# Shaping a minibinder for a hemerythrin-like protein

A phenylalanine on one of the target's helices lies at the middle of this site, among leucines and a tryptophan, with charged side chains and a loop around the rim. The target is a hemerythrin-like metal-binding protein from Cyanophyceae, possibly a single domain of it. The binder is a 64-residue miniprotein that meets it with two helices.

Target sequence: MAIAYWRDEYCTGHQQVDQEHQTLFTLVNTLHDAMIQQADHATLITLLDTLANHTVQHFQSEEELMVAARYPDYARHKQSHDRLKTKVNNLLSQFNCQEIQISLELTEFLTEWLSHHIKGEDQKMIQFFHTQSPLQSSSMVSV

Starting binder: SMMRRLERLARESQRRVRRARREGDPRELRRATRLFFKTLAYEFALAENPAIEPAADEFIRLAQ

Structure prediction before any mutation:
Amino acid sequence: MAIAYWRDEYCTGHQQVDQEHQTLFTLVNTLHDAMIQQADHATLITLLDTLANHTVQHFQSEEELMVAARYPDYARHKQSHDRLKTKVNNLLSQFNCQEIQISLELTEFLTEWLSHHIKGEDQKMIQFFHTQSPLQSSSMVSV
Amino acid sequence: SMMRRLERLARESQRRVRRARREGDPRELRRATRLFFKTLAYEFALAENPAIEPAADEFIRLAQ
């Protein structure tokens, strides 16, 4: 049974960002379902590692969009990304050493974080892109 | 600061998880694990929205 249902209110209107968000929800559901099916530790670690890698790629994608658009809250938004990336890496280490068990509370936390981040910071980011007009949005920042 | 209080609570809950695993205490293991992840959720919410500071304060007080 899925825990991270995709909902229309998560849709930002940006095709790439929305697709990447749906992929993350799918990966959270896959991990959640594997725990319900009592998958072994190695399987759960592999699924969490896959989710972590896709999360990093997604955050990098958003950060590139924010740089290209010269998003004024880029630093604050990136800090949110960096905090989650750091915590997930620490959790992976702790799960590998079995200091903390991979549990349903993990996927509940990730679902809550994703939902809140998408509806808050990501919606603000996309709304800024829309208010800057197509010409402003196409003004690329050379990196 | 409130963030430091949450981080301290997270470390305490993690120590409780490790102890509960060593001692084979499944009720404490569940309780400490829930506290750890709830504390983590408040850390992330506070980092994004300082307005939740009163709710975080209440959470910490109830958890102690």
């Amino acid at each position: 049974m899925a825990i991270a249902y995709w909902r229309d209110e998560y849709c930002t209107g940006h095709q790439q960002v929305d697709q990447e968000h749906q992929t993350l929800f799918t990966l959270v559901n896959t991990l959640h379902d594997a725990m319900i099916q009592q998958a072994d530790h190695a399987t759960l670690i592999t699924l969490l590692d896959t989710l972590a890698n896709h999360t990093v790629q997604h955050f990098q994608s958003e950060e590139e969009l924010m740089v290209a658009a010269r998003y004024p809250d880029y630093a604050r938004h990136k800090q949110s990304h960096d905090r989650l990336k750091t915590k997930v890496n620490n959790l992976l280490s702790q799960f590998n050493c079995q200091e903390i068990q991979i549990s349903l509370e993990l996927t509940e936390f990730l679902t809550e974080w994703l939902s809140h981040h998408i509806k808050g910071e990501d919606q603000k980011m996309i709304q800024f892109f829309h208010t800057q007009s197509p010409l402003q949005s196409s003004s690329m920042v050379s990196v | 600061s409130m963030m430091r209080r949450l981080e301290r609570l997270a470390r305490e809950s993690q120590r409780r998880v490790r102890r509960a695993r060593r001692e084979g205490d499944p009720r404490e293991l569940r309780r400490a694990t829930r506290l750890f992840f709830k504390t983590l959720a408040y850390e992330f919410a506070l980092a994004e929205n300082p307005a939740i500071e009163p709710a975080a304060d209440e959470f910490i007080r109830l958890a102690q």

Every structure here, and every verdict on whether a mutation strengthens, weakens or preserves binding, comes from computation rather than measurement. Each variant carries one binder mutation and is compared with the baseline, the best design so far.

## Helix 2 against the target's helices

E48L, on binder helix 2, makes predicted binding much weaker. Glu48 hydrogen-bonds to the target's Ser80 but also lies near the like charge of target Glu121. Leucine removes both the repulsion and the ability to hydrogen-bond, and the binder can no longer be placed reliably.

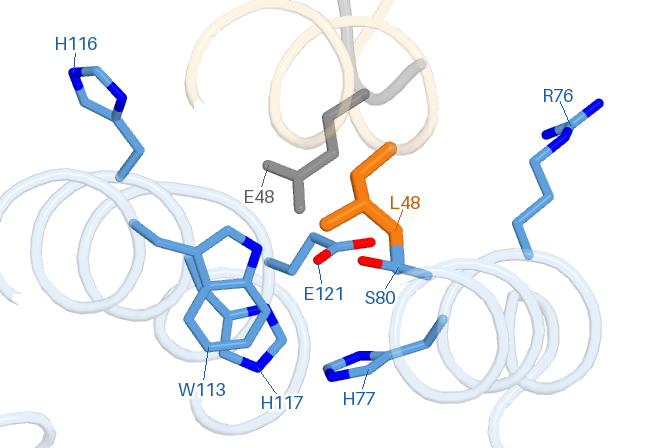
E48L, with the old side chain in gray, the new one in orange, and target residues including Ser80, His117 and Glu121 in blue. These views use one predicted model apiece and draw its polar contacts as dashes; a bond that most other predictions lack is treated as absent in the text.

With F37L, predicted binding is far weaker. Phe37 rests against the target's Glu105 and Leu106, while the leucine variant has no dependable bound structure. Hydrophobic character alone appears insufficient here.

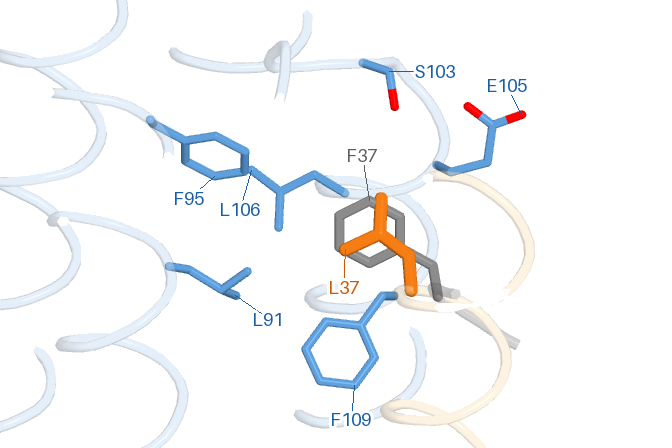
F37L beside target Phe95, Glu105, Leu106 and Phe109.

L40E sharply weakens predicted binding. Leu40 lies against the target's Lys87 and the central phenylalanine, Phe109. Glutamate could in principle pair with the lysine, but no convincing complex emerges, perhaps because burying a charge beside an aromatic ring is costly.

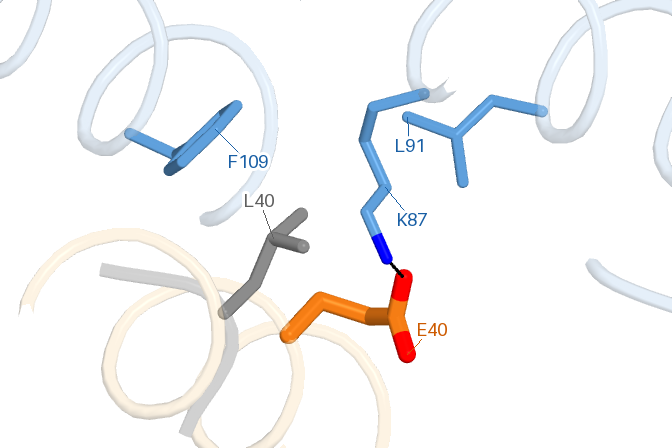
L40E with target Lys87, Leu91 and Phe109.

L29F leaves predicted binding about the same. Leu29, earlier in helix 2, only grazes Gln101 in the target's loop. Phenylalanine makes fuller contact, and binder Gln14 gains a hydrogen bond to target Gln94. These additions bring no clear benefit, so Leu29 stays.

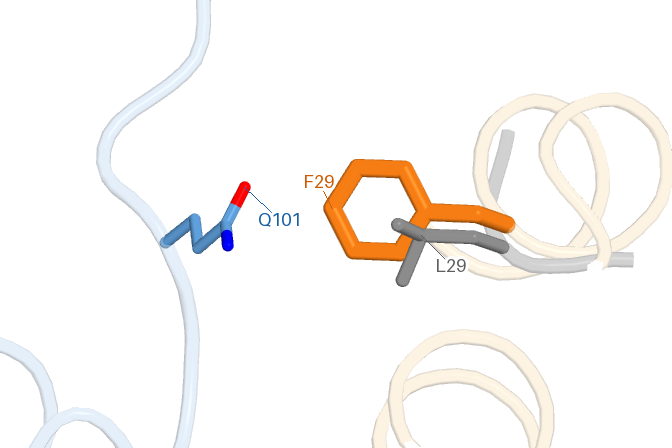
L29F next to target Gln101.

The E48F variant has weaker predicted binding. An aromatic ring cannot replace the hydrogen bond to target Ser80, and the binder's placement becomes uncertain. Together with the leucine result, this suggests that the polar end of Glu48 is worth more than any repulsion costs.

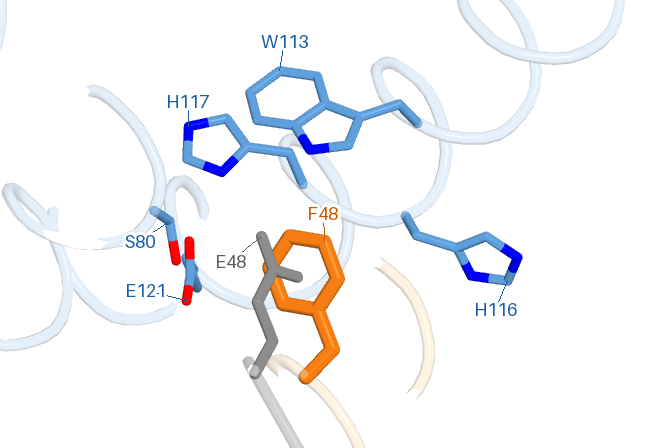
E48F among target Ser80, Trp113, His117 and Glu121.

## Around the target's loop

Q14T, on binder helix 1, makes predicted binding stronger. Gln14 leans on the target's Ile100, whereas threonine sits against neighboring Glu99, which loses its packing with binder Arg18. A shorter, less flexible side chain may fit the loop more easily, though this exchange of contacts does not clearly explain the gain. Thr14 joins the baseline.

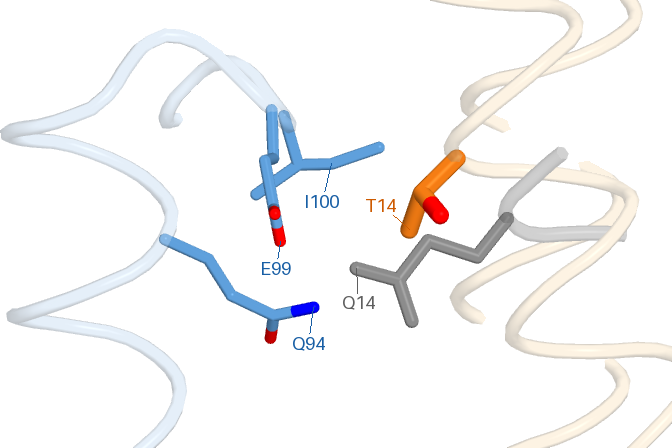
Q14T with target Gln94, Glu99 and Ile100.

After F36S, predicted binding is much weaker. Phe36, on helix 2, bridges the target's helical Leu91 and the loop's Ile100. A small polar serine probably leaves these hydrophobic side chains uncovered, and the variant finds no well-defined position on the target.

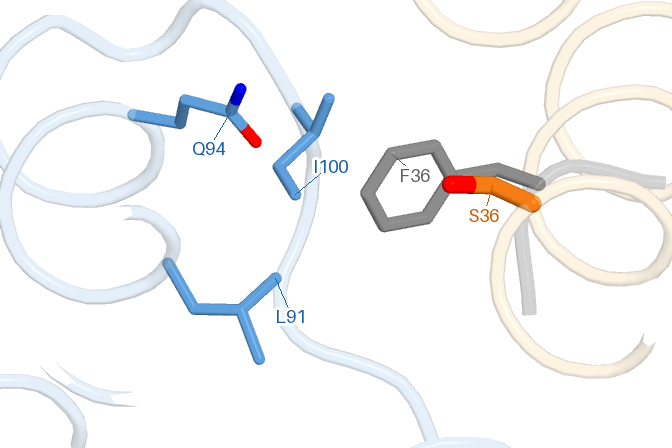
F36S facing target Leu91, Gln94 and Ile100.

L29Y weakens predicted binding. In this baseline Leu29 already rests on target Gln101. Tyrosine keeps that contact and adds a hydrogen bond to the same residue's backbone, while binder Arg18 regains its packing with target Glu99. The contacts do not explain the loss, a reminder that an extra hydrogen bond guarantees nothing.

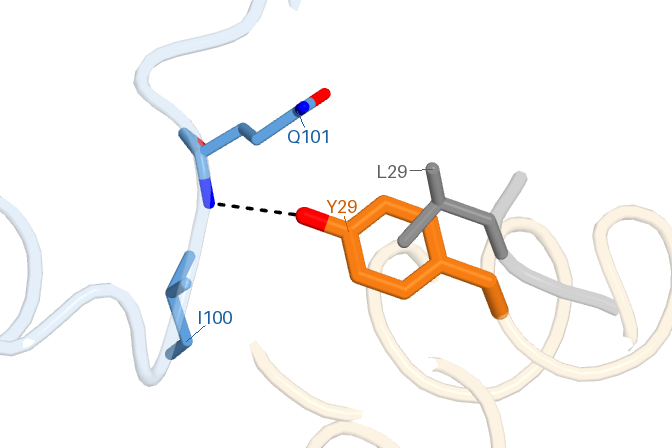
L29Y beside target Ile100 and Gln101.

## The central patch around target Phe109

L40K gives far weaker predicted binding. The leucine that touches target Lys87 and Phe109 becomes a positive charge beside another lysine, and no trustworthy complex results. Since both charges fare badly here, the loss of nonpolar packing is a likelier common cause than repulsion.

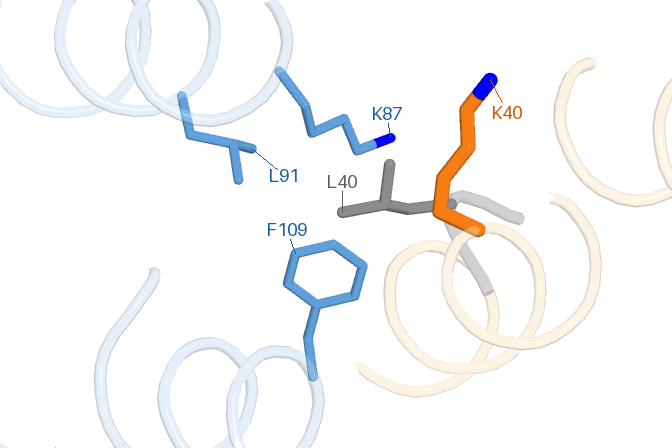
L40K with target Lys87, Leu91 and Phe109.

For F37A, predicted binding is much weaker. Alanine removes the ring that lies against target Glu105 and Leu106, presumably leaving a gap, and the bound arrangement is uncertain.

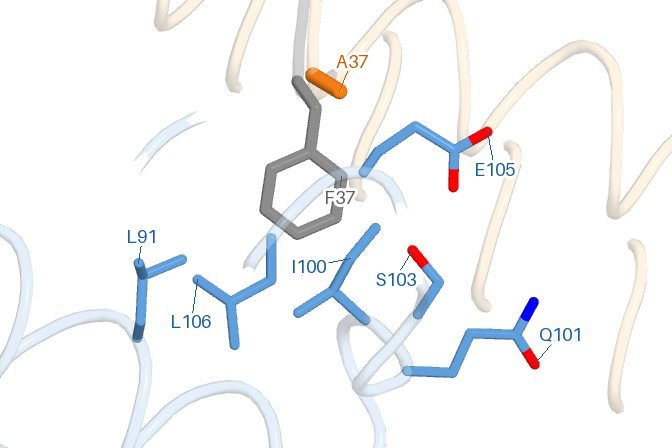
F37A, laid onto the earlier design's pose, near target Leu91, Ile100, Glu105 and Leu106.

L40A greatly weakens predicted binding. Alanine still touches target Phe109 but no longer reaches Lys87, and a new contact between binder Phe37 and target Leu91 does not compensate. Because no charge is introduced, position 40 seems to need bulk as well as nonpolar character.

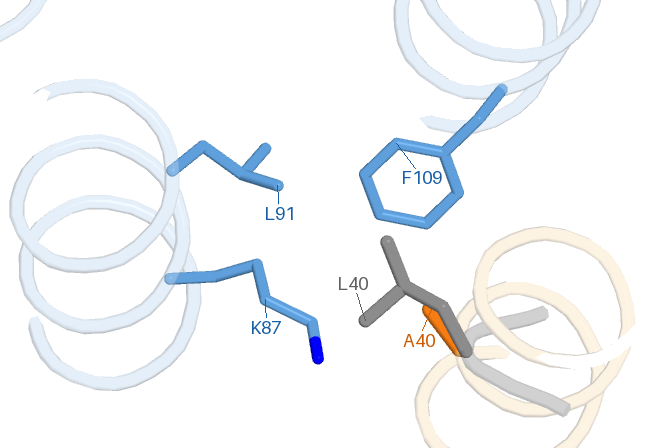
L40A beside target Lys87, Leu91 and Phe109.

## The target's Ser80 to Lys87 stretch and the adjoining patch

With A47I, predicted binding is stronger. Ala47, late in helix 2, contacts only the target's Arg83. Isoleucine spreads across target Ser80, Arg83, Leu84 and Lys87, and its backbone hydrogen-bonds to Ser80. The larger side chain likely fills space that alanine leaves open.

Other contacts adjust as well. Binder Glu7 gains a salt bridge to target Lys87, while binder Thr33 and Phe36 pick up target Glu105 and Gln94, respectively. Binder Arg21, Leu40 and Phe44 lose their respective packing against target Gln98, Lys87 and Arg83. Ile47 is carried forward alongside Thr14.

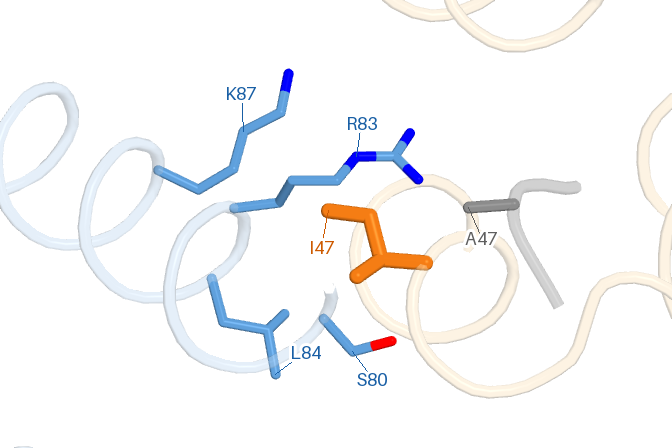
A47I with target Ser80, Arg83, Leu84 and Lys87.

I47N makes predicted binding far weaker. Asparagine merely brushes target Arg83, giving up isoleucine's broad contact. Some packing appears elsewhere, but binder Glu7 loses its salt bridge, and binder Thr14 and Thr33 part from target Ile100 and Glu105. A polar amide appears poorly suited to covering this surface.

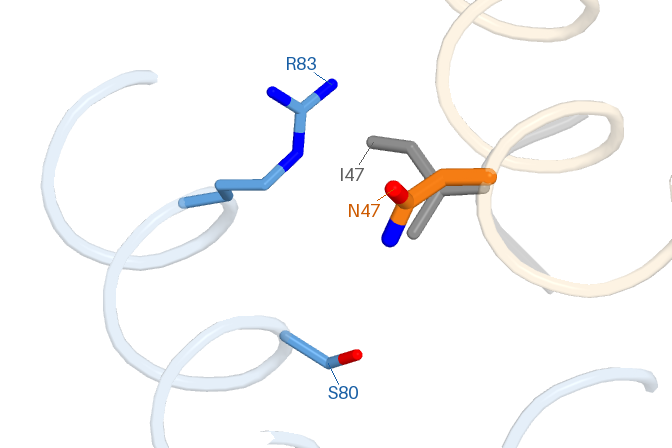
I47N, with the old binder laid onto the new pose, near target Ser80 and Arg83.

F37V yields weaker predicted binding. In the current baseline, Phe37 reaches the target's Phe95, Ile100, Glu105, Leu106 and Phe109, and valine falls short of Phe95 and Ile100. Binder Thr33 also loses target Glu105, although binder Thr14 gains a hydrogen bond to target Gln94. All the replacements at position 37 point to a need for the ring's size and shape.

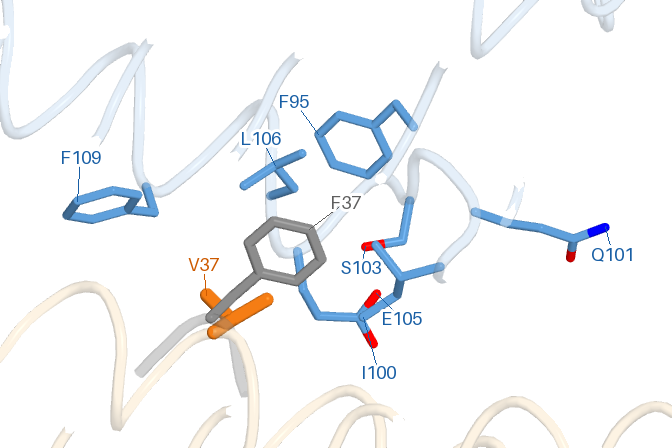
F37V among target Phe95, Ile100, Glu105, Leu106 and Phe109.

In the I47L variant, predicted binding is weaker. Leucine retains the backbone hydrogen bond to target Ser80 and the contacts with Arg83, Leu84 and Lys87, but no longer nestles against Ser80 itself. The two side chains are the same size, so isoleucine's branch near the backbone probably gives the closer fit.

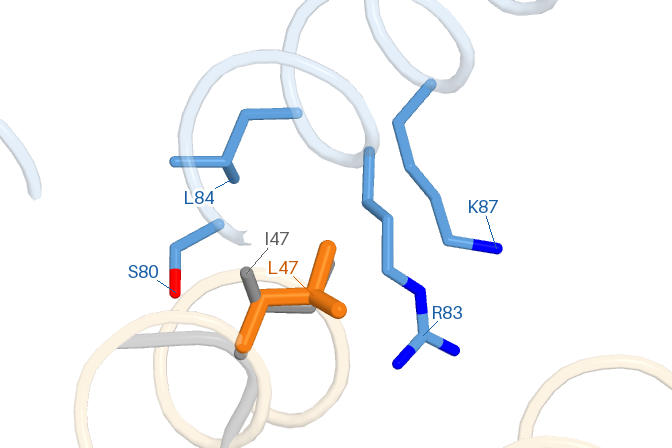
I47L with target Ser80, Arg83, Leu84 and Lys87.

E43S leaves predicted binding much weaker. Glu43, on helix 2, lies along target Lys87 and forms a salt bridge with it. Serine has neither the reach nor the charge, and the complex cannot be modelled with confidence, which suggests that this pairing helps anchor the helix.

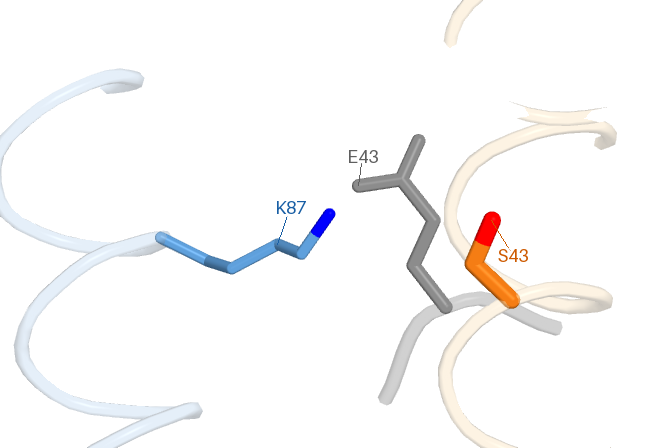
E43S opposite target Lys87.

## The loop rim and the edge of the central patch

T14K produces no clear change in predicted binding. Thr14 now contacts target Glu99 and Ile100. Lysine instead forms a salt bridge with Glu99 and both touches and hydrogen-bonds to target Gln94. Meanwhile, binder Arg21 loses its hydrogen bond to the backbone of target Gln98, and binder Phe36 loses contact with Gln94. Gains and losses may cancel, and Thr14 stays.

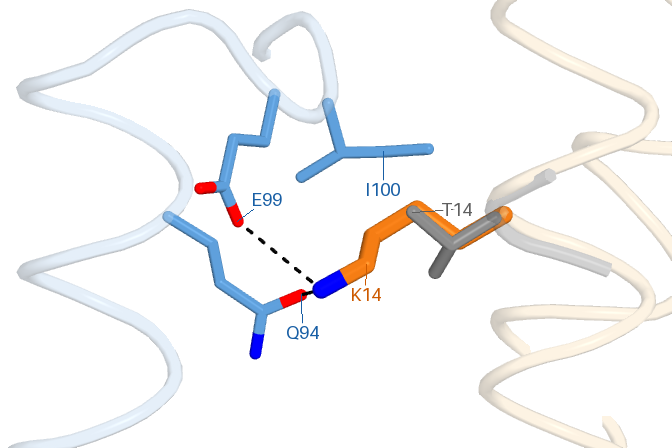
T14K beside target Gln94, Glu99 and Ile100.

With A41L, predicted binding is essentially unchanged. Ala41, on helix 2, touches target Phe109, and leucine also reaches target Glu112 as the binder shifts. Binder Glu7 switches its salt bridge from target Lys87 to Arg83, and binder Phe37 and Leu40 gain target Leu91 and Lys87, respectively. Binder Thr14, however, loses target Glu99 and Ile100. The extra bulk seems only to redistribute contact, so Ala41 is kept.

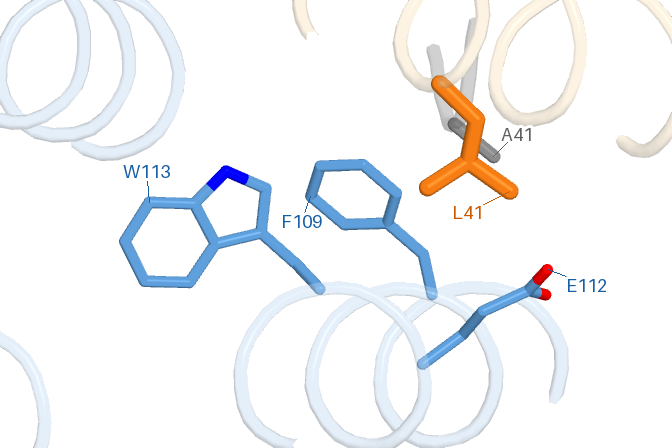
A41L with target Phe109, Glu112 and Trp113.

## The whole interface

The best design combines Q14T and A47I. Its predicted binding is much stronger than that of the starting binder, and its interface is modelled with confidence.

Final binder: SMMRRLERLARESTRRVRRARREGDPRELRRATRLFFKTLAYEFALIENPAIEPAADEFIRLAQ

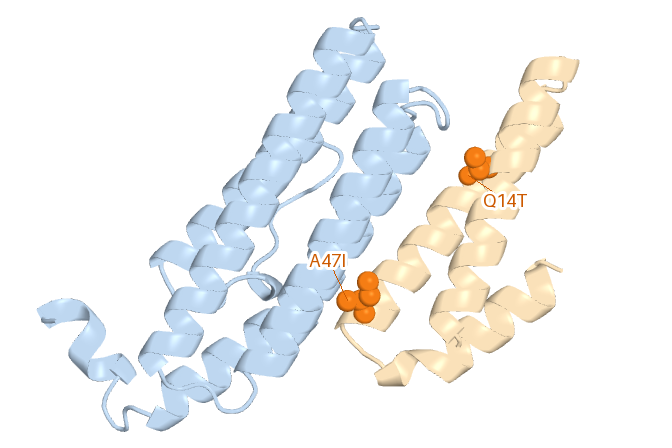
The final complex, with the target in pale blue, the binder in pale orange, and the side chains changed by Q14T and A47I as orange spheres.

The predictions favor a binder whose helix 2 presents a closely fitted hydrophobic face. That means phenylalanines at 36 and 37 to span the target's helices and loop, leucine at 40 against target Phe109, and isoleucine at 47 against the stretch from target Ser80 to Lys87. Binder Phe44 also lies in this face, reaching target Phe109 and Trp113, though no variant tests it.

Beside that face, the predictions favor two binder glutamates. Glu43 pairs with target Lys87, and Glu48 hydrogen-bonds to target Trp113 and His117 in the final model. At the loop, threonine or lysine serves about equally at binder position 14.

The changes to avoid, as modelled, are shrinking the aromatic rings, putting a charge or a small side chain at 40, making 47 polar, and trading either glutamate for the uncharged residues tried. Extra bulk at 29 or 41 adds contacts without making predicted binding stronger.